User: Which surface does this 67-residue minibinder cover on its target, the Activator of Hsp90 ATPase homologue 1/2-like C-terminal domain-containing protein from Phenylobacterium?

Target: MDSDDIETVIEIAASPEAVWRVMTDTALVWRWMGGFGFRPRVGHTFVMQPSRRRREAGDLTDAIPCRLEVLDPRRRLRFSWTYPGRPPTDVAIALTPIPGGVHVRLTHSGWDAFEAELEPAEVELAMLAIGEAWANEALPALKTLAEG

Starting binder: RKFRISSMSKPRSRRILSRAIARLKRHDDLDEEAREFIRRVADAADRELIDSDDIIELLDIMLKRRR

Folding the sequences together gives this model.
Amino acid sequence: MDSDDIETVIEIAASPEAVWRVMTDTALVWRWMGGFGFRPRVGHTFVMQPSRRRREAGDLTDAIPCRLEVLDPRRRLRFSWTYPGRPPTDVAIALTPIPGGVHVRLTHSGWDAFEAELEPAEVELAMLAIGEAWANEALPALKTLAEG
Amino acid sequence: RKFRISSMSKPRSRRILSRAIARLKRHDDLDEEAREFIRRVADAADRELIDSDDIIELLDIMLKRRR
Repeated sequence: MDSDDIETVIEIAASPEAVWRVMTDTALVWRWMGGFGFRPRVGHTFVMQPSRRRREAGDLTDAIPCRLEVLDPRRRLRFSWTYPGRPPTDVAIALTPIPGGVHVRLTHSGWDAFEAELEPAEVELAMLAIGEAWANEALPALKTLAEG
Repeated sequence: RKFRISSMSKPRSRRILSRAIARLKRHDDLDEEAREFIRRVADAADRELIDSDDIIELLDIMLKRRR
């Protein structure tokens, strides 16, 4: 089955308001997803540094341009993620209240356009690496910050 | 300090990485610094010593090049 999207979920034991506050707090976004210069305002541009070493050093070399496209407080946000010279991708994060907390769904889409430019193995590596970072680094960090 | 990325220890993930590395090695428009880095990552992958930042840098090399 070809999947054109990265999708990952996590459940966070905190209110939607608490999760949203951490998700969009300028002082915290660099810690969980590597977002620098983030402001919760539609149309605002920021950069994402996926390298942990560079993120910790505040080094924005090769950081990825992003633009906030949708901001629906306590429910969802969406931003573009566009490697320079490559087709744009989109990251969407949706919050759904559940008993005892919030279900968080992250979708990173737009990878099918890369098939015109990269070999199948290269697209697979990109999606594996990015999906791993979302599922095993960013969302767990968000959970830790929100529950703390 | 080096540590293993847990998802890269899985057979499918290793196959994906190995195929992507093999593809990148066949490109003749990479500079020597990028070629040396790819060789180091391939060697580290054979020893299961891949750092997550090594994968991010490999991805950056892959995405910077022209078709």

Model: It covers the target helix bearing Leu125, Leu128 and Ala129, a nonpolar stretch bordered by glutamates, and reaches target Pro50 through Arg53, Tyr83 and Arg86. The structures and binding effects are all computed, not measured, and may be mistaken.

User: With that binder as the baseline, what do p.Lys64Asp and p.Arg65Ala do?

Model: Binder Lys64 pairs with target Asp62 and touches Tyr83, while binder Arg65 bonds to target Glu122 and Arg86. The trial scores level with the baseline, which stays. Both salt bridges disappear, suggesting neither is essential.

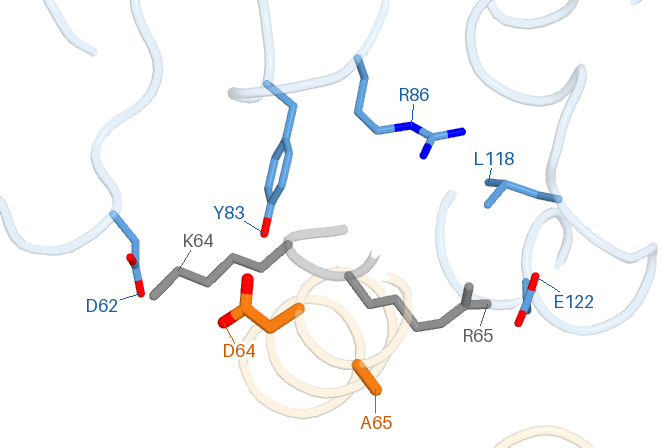
Swaps p.Lys64Asp and p.Arg65Ala, with old side chains gray, new ones orange, and target residues including Asp62 and Glu122 blue. Here and below, any dashes link polar atoms that lie close in one sampled model; the text counts only contacts that most of the models share.

User: What about p.Asp53Trp with p.Asp60Arg?

Model: Binder Asp53 hydrogen-bonds to the backbone of target Arg52 and Arg53 and pairs with the latter's charge; binder Asp60 bonds to target Tyr83. The predicted effect is strongly negative. The variant cannot be placed reliably, so its contacts are unknown. Losing the Asp53 carboxylate may matter, but either swap could be responsible.

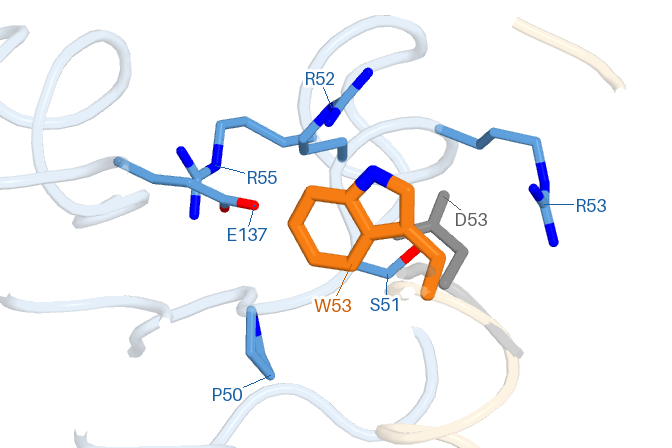
Swap p.Asp53Trp, overlaid on the earlier pose, near target Arg52 and Arg53.

User: And p.Met62Tyr with p.Arg67Asn?

Model: The methionine rests against target Glu122, the arginine against Glu117. This pair scores below the baseline. The tyrosine adds target Leu125, but binder Ile16 and Leu17 lose it, so the ring may displace existing packing. The asparagine only grazes the target.

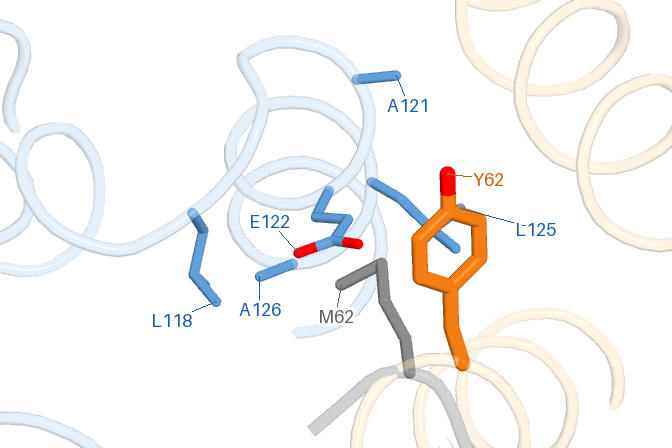
Swap p.Met62Tyr beside target Glu122 and Leu125.

User: How do p.Ser52Val and p.Ile55Leu fare?

Model: The serine only brushes target Arg52 and Glu137, and the isoleucine Ala129. Together the swaps are expected to help, and both enter the baseline. The valine meets target Glu132, Ala133 and Glu137, and the leucine Ala129 and Glu132. Fuller packing along this helix probably explains their joint gain.

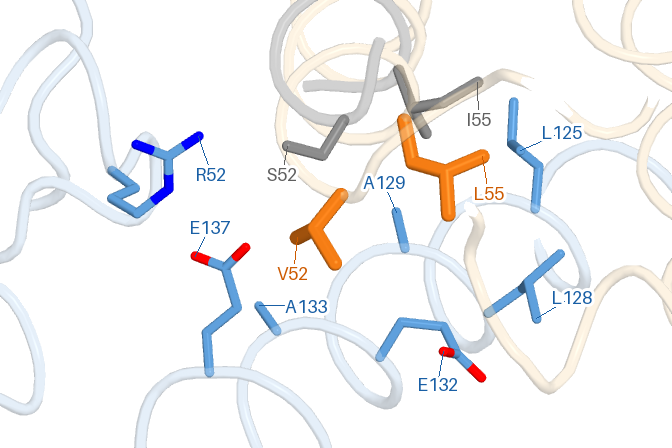
Swaps p.Ser52Val and p.Ile55Leu near target Ala129, Glu132 and Ala133.

User: What does p.Phe3Leu do?

Model: Binder Phe3 has no lasting target contact in this baseline. The predicted effect is neutral, and the swap is not kept. Leucine finds no partner either, which may be why.

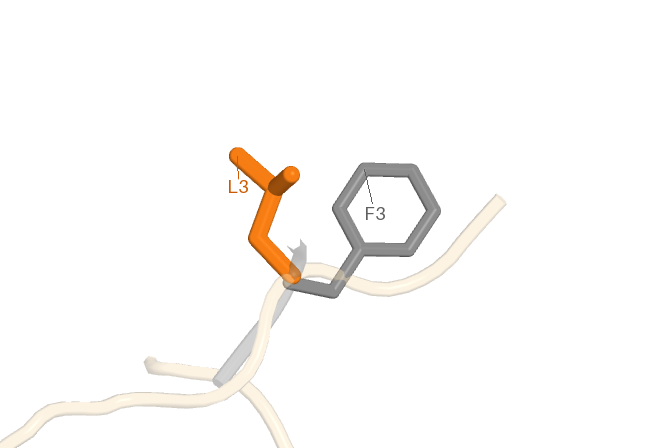
Swap p.Phe3Leu, with no target residue close enough to draw.

User: What about p.Arg19Pro with p.Ile56Ser?

Model: The arginine lies against target Ala121, the isoleucine against Pro50, Ser51 and Ala129. The trial scores far below the baseline. Both replacements make only faint contact. Proline may disrupt the binder's first helix, while serine offers little nonpolar surface.

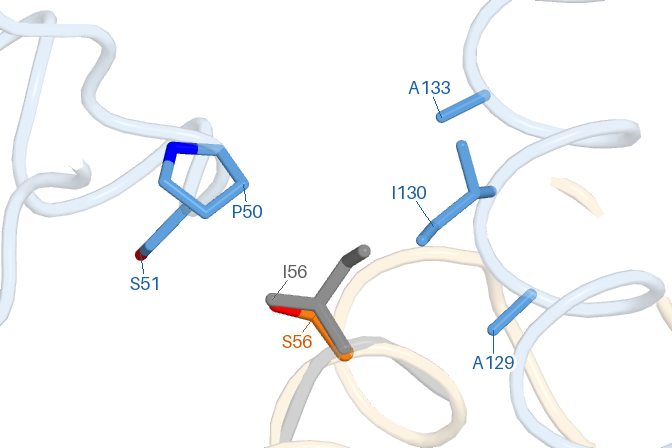
Swap p.Ile56Ser near target Pro50, Ser51 and Ala129.

User: And p.Arg4Ile with p.Ser18Asp?

Model: Neither original residue holds a steady target contact. Predicted binding hardly changes, so the baseline stands. The isoleucine skims target Glu132 and Asn136 and the aspartate stays free, probably too little contact to matter.

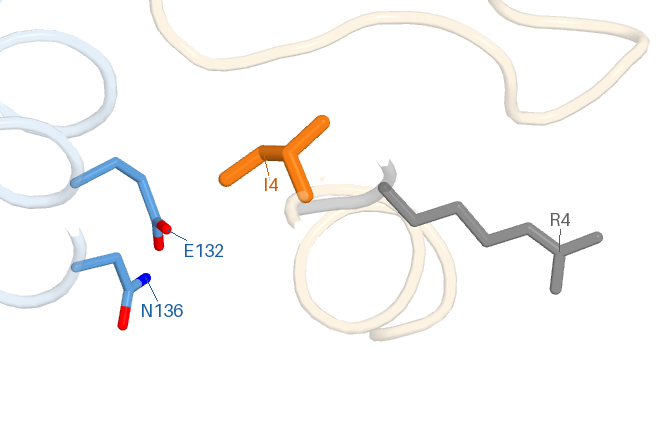
Swap p.Arg4Ile near target Glu132 and Asn136.

User: What happens with p.Arg23Gln and p.Leu55Val?

Model: The arginine forms salt bridges with target Glu119 and Glu122; the leucine touches target Ala129 and Glu132. These swaps are expected to hurt. Glutamine still reaches both glutamates but lacks the charge, and valine trades target Glu132 for Leu125. Either change could explain the decline.

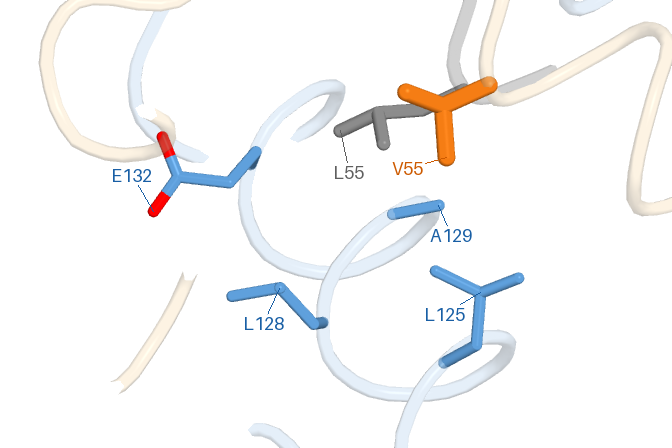
Swap p.Leu55Val among target Leu125, Ala129 and Glu132.

User: How about p.His27Thr with p.Ile56Asn?

Model: The histidine grazes target Glu122, while the isoleucine spans Pro50, Ser51 and Ala129. The predicted effect is negative. Threonine has no stable partner, and asparagine keeps only target Pro50, adding a hydrogen bond to its backbone. As with serine, a polar group seems a poor substitute at binder position 56, though neither trial isolates it.

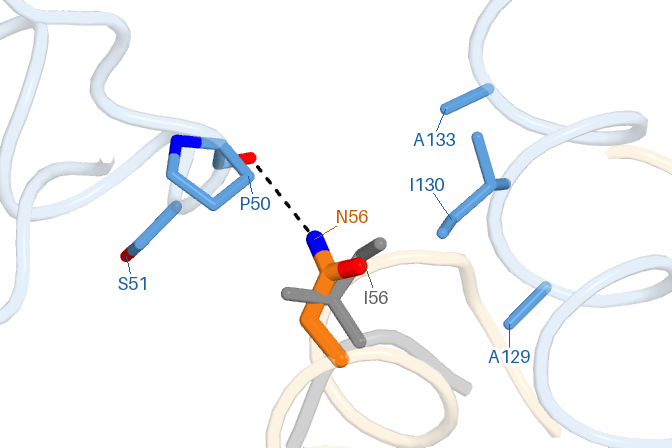
Swap p.Ile56Asn near target Pro50, Ser51 and Ala129.

User: And p.Leu58Phe with p.Arg67Asn?

Model: The leucine now only brushes target Leu125, and the arginine has no steady partner. The variant scores below the baseline. The ring settles on target Leu125 and the asparagine bonds to the Glu117 backbone, but binder Ile5 loses target Glu132 and binder Arg12 loses target Glu124. Those losses may outweigh the local gains.

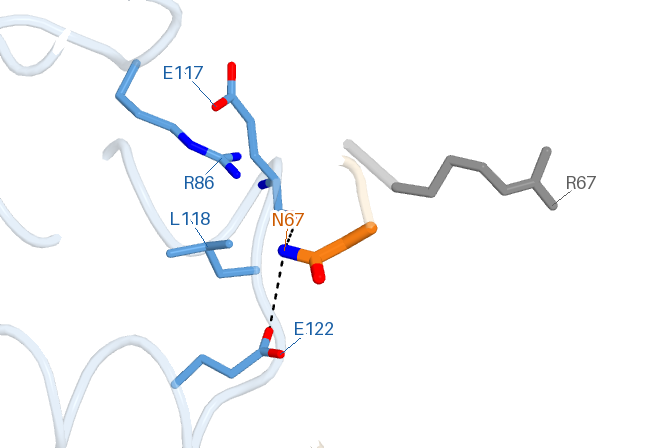
Swap p.Arg67Asn near target Arg86 and Glu117.

User: What do p.Ser13Lys and p.Leu63Phe do?

Model: The serine scarcely reaches target Leu128; the leucine sits against target Tyr83 and Arg86. This trial scores above the baseline and replaces it. Lysine lies along target Leu128 and forms a salt bridge with Glu132. Phenylalanine keeps the leucine's partners and adds target Phe114, Leu118 and Ala126. Charge pairing and a better-filled hydrophobic pocket may both contribute.

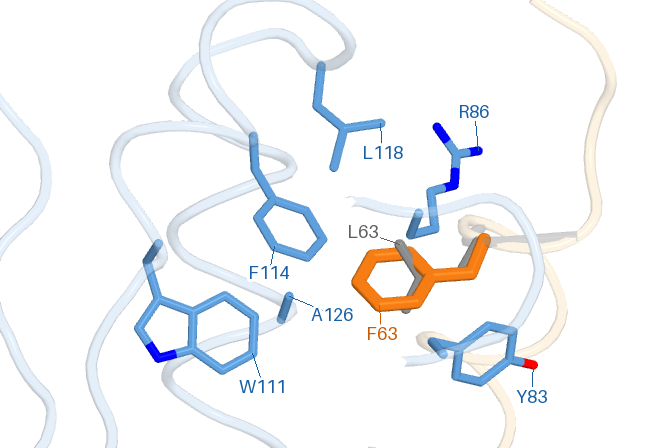
Swap p.Leu63Phe among target Tyr83, Phe114, Leu118 and Ala126.

User: What about p.Ile5Ala with p.Ala20Val?

Model: Binder Ile5 touches target Leu128, Gly131, Glu132 and Ala135; binder Ala20 touches target Leu125. The pair scores about even and is not kept. Position 5 gives up target Leu128 and Ala135 while the valine adds Ala121 and Glu122, so the changes may cancel.

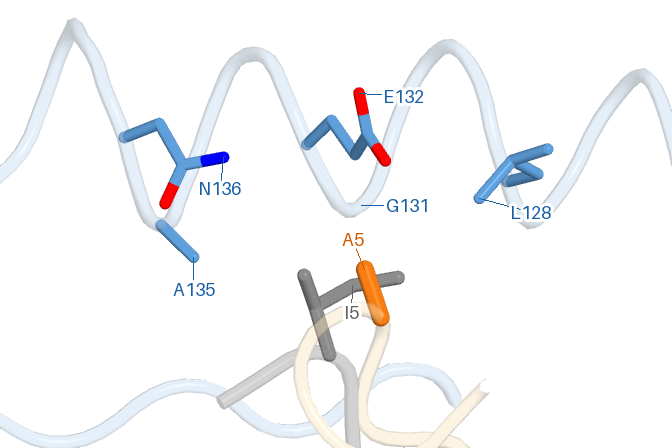
Swap p.Ile5Ala near target Gly131, Glu132 and Ala135.

User: And p.Arg1Tyr with p.Lys13Val?

Model: The arginine pairs with target Asp4, the lysine with Glu132. The predicted effect is negative. Tyrosine merely skims target Arg52, valine retains only Leu128, and binder Lys2 and Phe3 lose their bonds to target Asp5. Removing positive charges from acidic surroundings is a plausible cause.

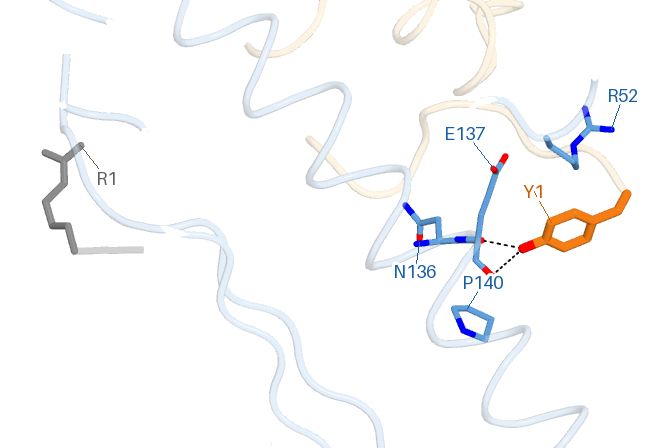
Swap p.Arg1Tyr near target Arg52 and Glu137, with the old binder overlaid on the new pose.

User: How do p.Arg1Asn and p.Leu58Tyr fare?

Model: The arginine contacts target Met1 and Asp4, and the leucine Leu125. These swaps are expected to hurt badly. Asparagine forfeits the Asp4 salt bridge. Tyrosine keeps target Leu125, but binder Met62 loses both that residue and target Arg86. The ring may crowd its neighbors, compounding the lost charge.

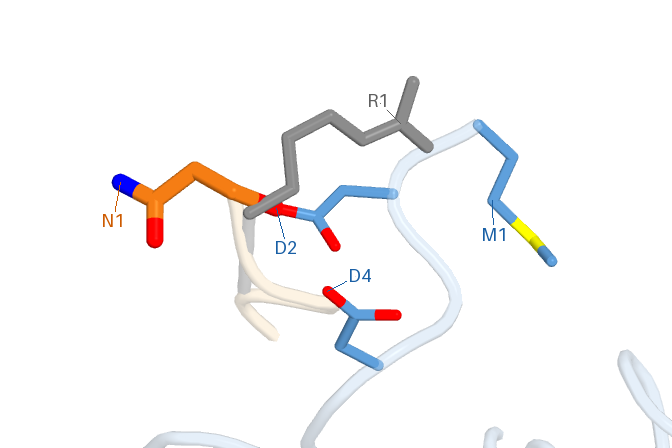
Swap p.Arg1Asn beside target Met1, Asp2 and Asp4.

User: What does p.Ser6Asn do?

Model: Binder Ser6 has no consistent target contact. The predicted effect is positive, and the swap joins the baseline. Asparagine hydrogen-bonds to target Thr8 and the Val9 backbone, while binder Ile5 gains a backbone bond with target Glu7. The longer amide side chain likely helps fasten this segment along the target's strand.

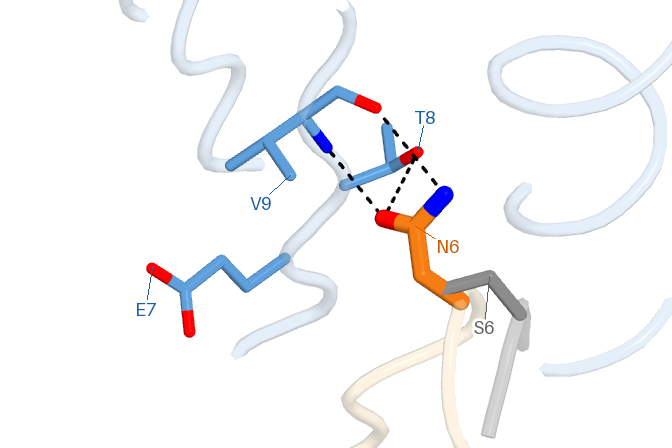
Swap p.Ser6Asn beside target Glu7, Thr8 and Val9.

User: And p.Arg66His?

Model: Binder Arg66 lacks a stable target partner. The swap is expected to make no real difference, so the baseline holds. Histidine is equally unengaged, which probably explains it.

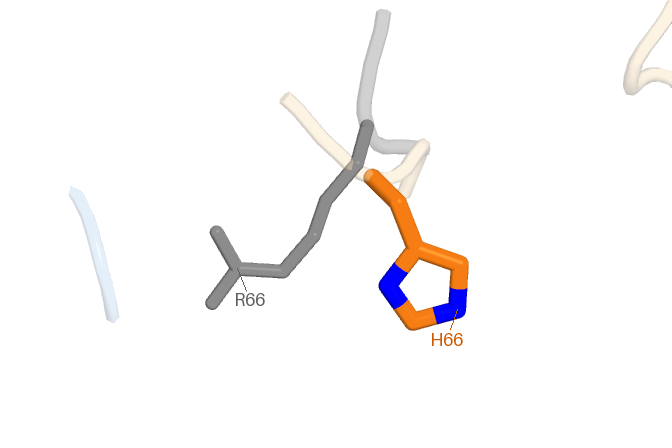
Swap p.Arg66His, with no target residue within drawing range.

User: What about p.Phe3Lys with p.Asp54His?

Model: Binder Phe3 now nestles among target Ile6, Glu124, Met127 and Leu128, with backbone bonds to Asp5 and Glu7. Binder Asp54 pairs with target Arg53. The trial scores below the baseline. Neither replacement holds a contact, and binder Asn6 loses target Val9. Lysine probably suits the largely nonpolar site poorly, though the lost salt bridge may also count.

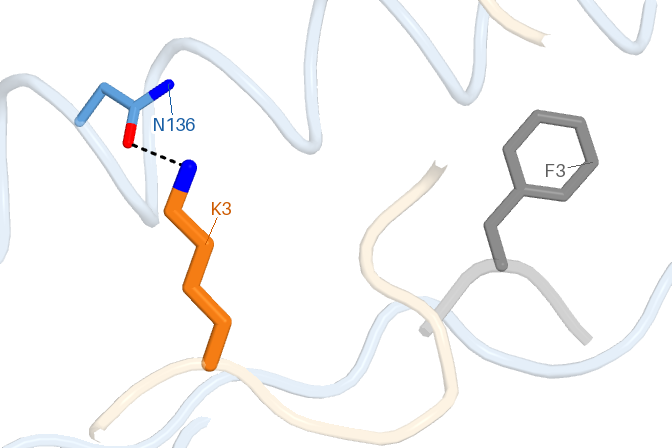
Swap p.Phe3Lys near target Asn136, with the old binder overlaid on the new pose.

User: What happens when p.Phe3Leu comes with p.Leu58Phe?

Model: Binder Phe3 occupies that same site, and binder Leu58 rests on target Leu125. The predicted effect is strongly negative. The new leucine keeps the backbone bonds but packs against only target Met127, while the new ring stays on Leu125. Although p.Phe3Leu is neutral when that position is unengaged, here it has packing to lose. Yet every trial with an aromatic residue at binder position 58 scores lower, so either swap may be responsible.

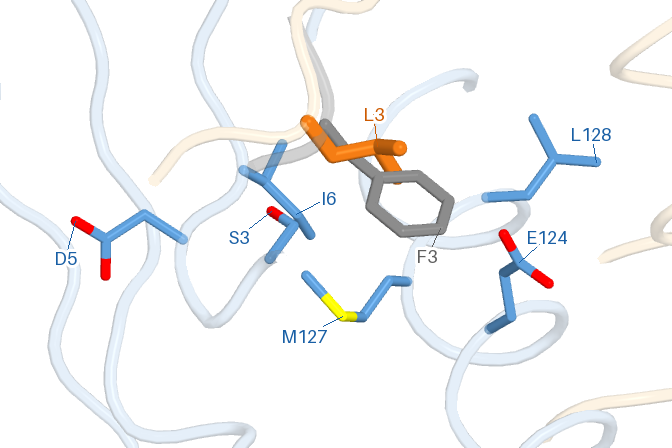
Swap p.Phe3Leu near target Ile6, Met127 and Leu128.

User: And p.Asp53Glu?

Model: Binder Asp53 touches target Ser51, bonds to the Arg52 and Arg53 backbone, and pairs with Arg53. The swap scores on a par with the baseline and is not kept. Glutamate preserves these contacts and adds a hydrogen bond to target Ser51, suggesting either carboxylate serves.

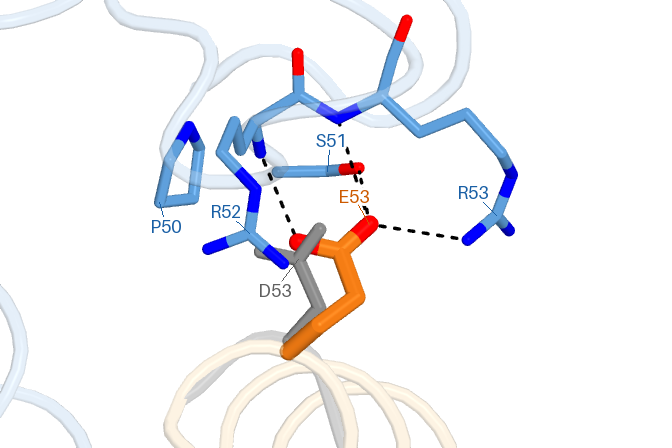
Swap p.Asp53Glu beside target Ser51, Arg52 and Arg53.

User: Which design is best overall?

Model: The one carrying p.Ser6Asn, p.Ser13Lys, p.Ser52Val, p.Ile55Leu and p.Leu63Phe. It scores far above the start, with a confidently predicted interface.

Final binder: RKFRINSMSKPRKRRILSRAIARLKRHDDLDEEAREFIRRVADAADRELIDVDDLIELLDIMFKRRR

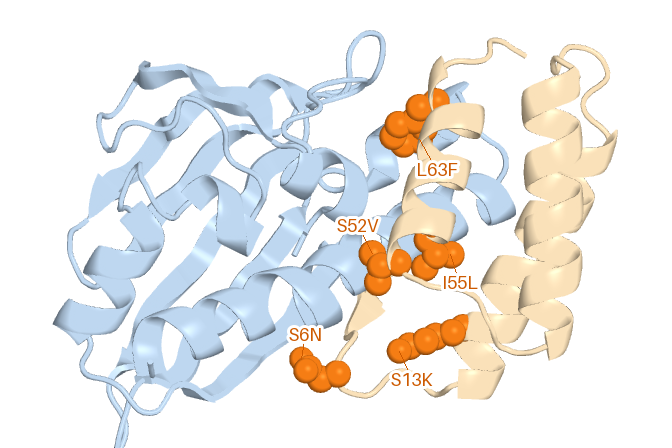
The final complex, with the target pale blue, the binder pale orange and changed side chains as orange spheres.

User: What does this target want from a binder?

Model: The predictions favor a nonpolar face of binder Val52, Leu55, Ile56, Leu58 and Leu59 over the target helix, with Phe63 reaching target Tyr83 and Phe114. Along the target's strand, they favor backbone pairing, an aromatic binder Phe3 and the amide of binder Asn6, the only gain isolated by a single swap. They also favor complementary charges: an acid at binder position 53 for target Arg53, and binder Lys13 for target Glu132.

They disfavor polar residues at binder position 56, aromatic rings at 58, proline in the first helix and loss of the positive charge at 1, although each warning rests on paired swaps.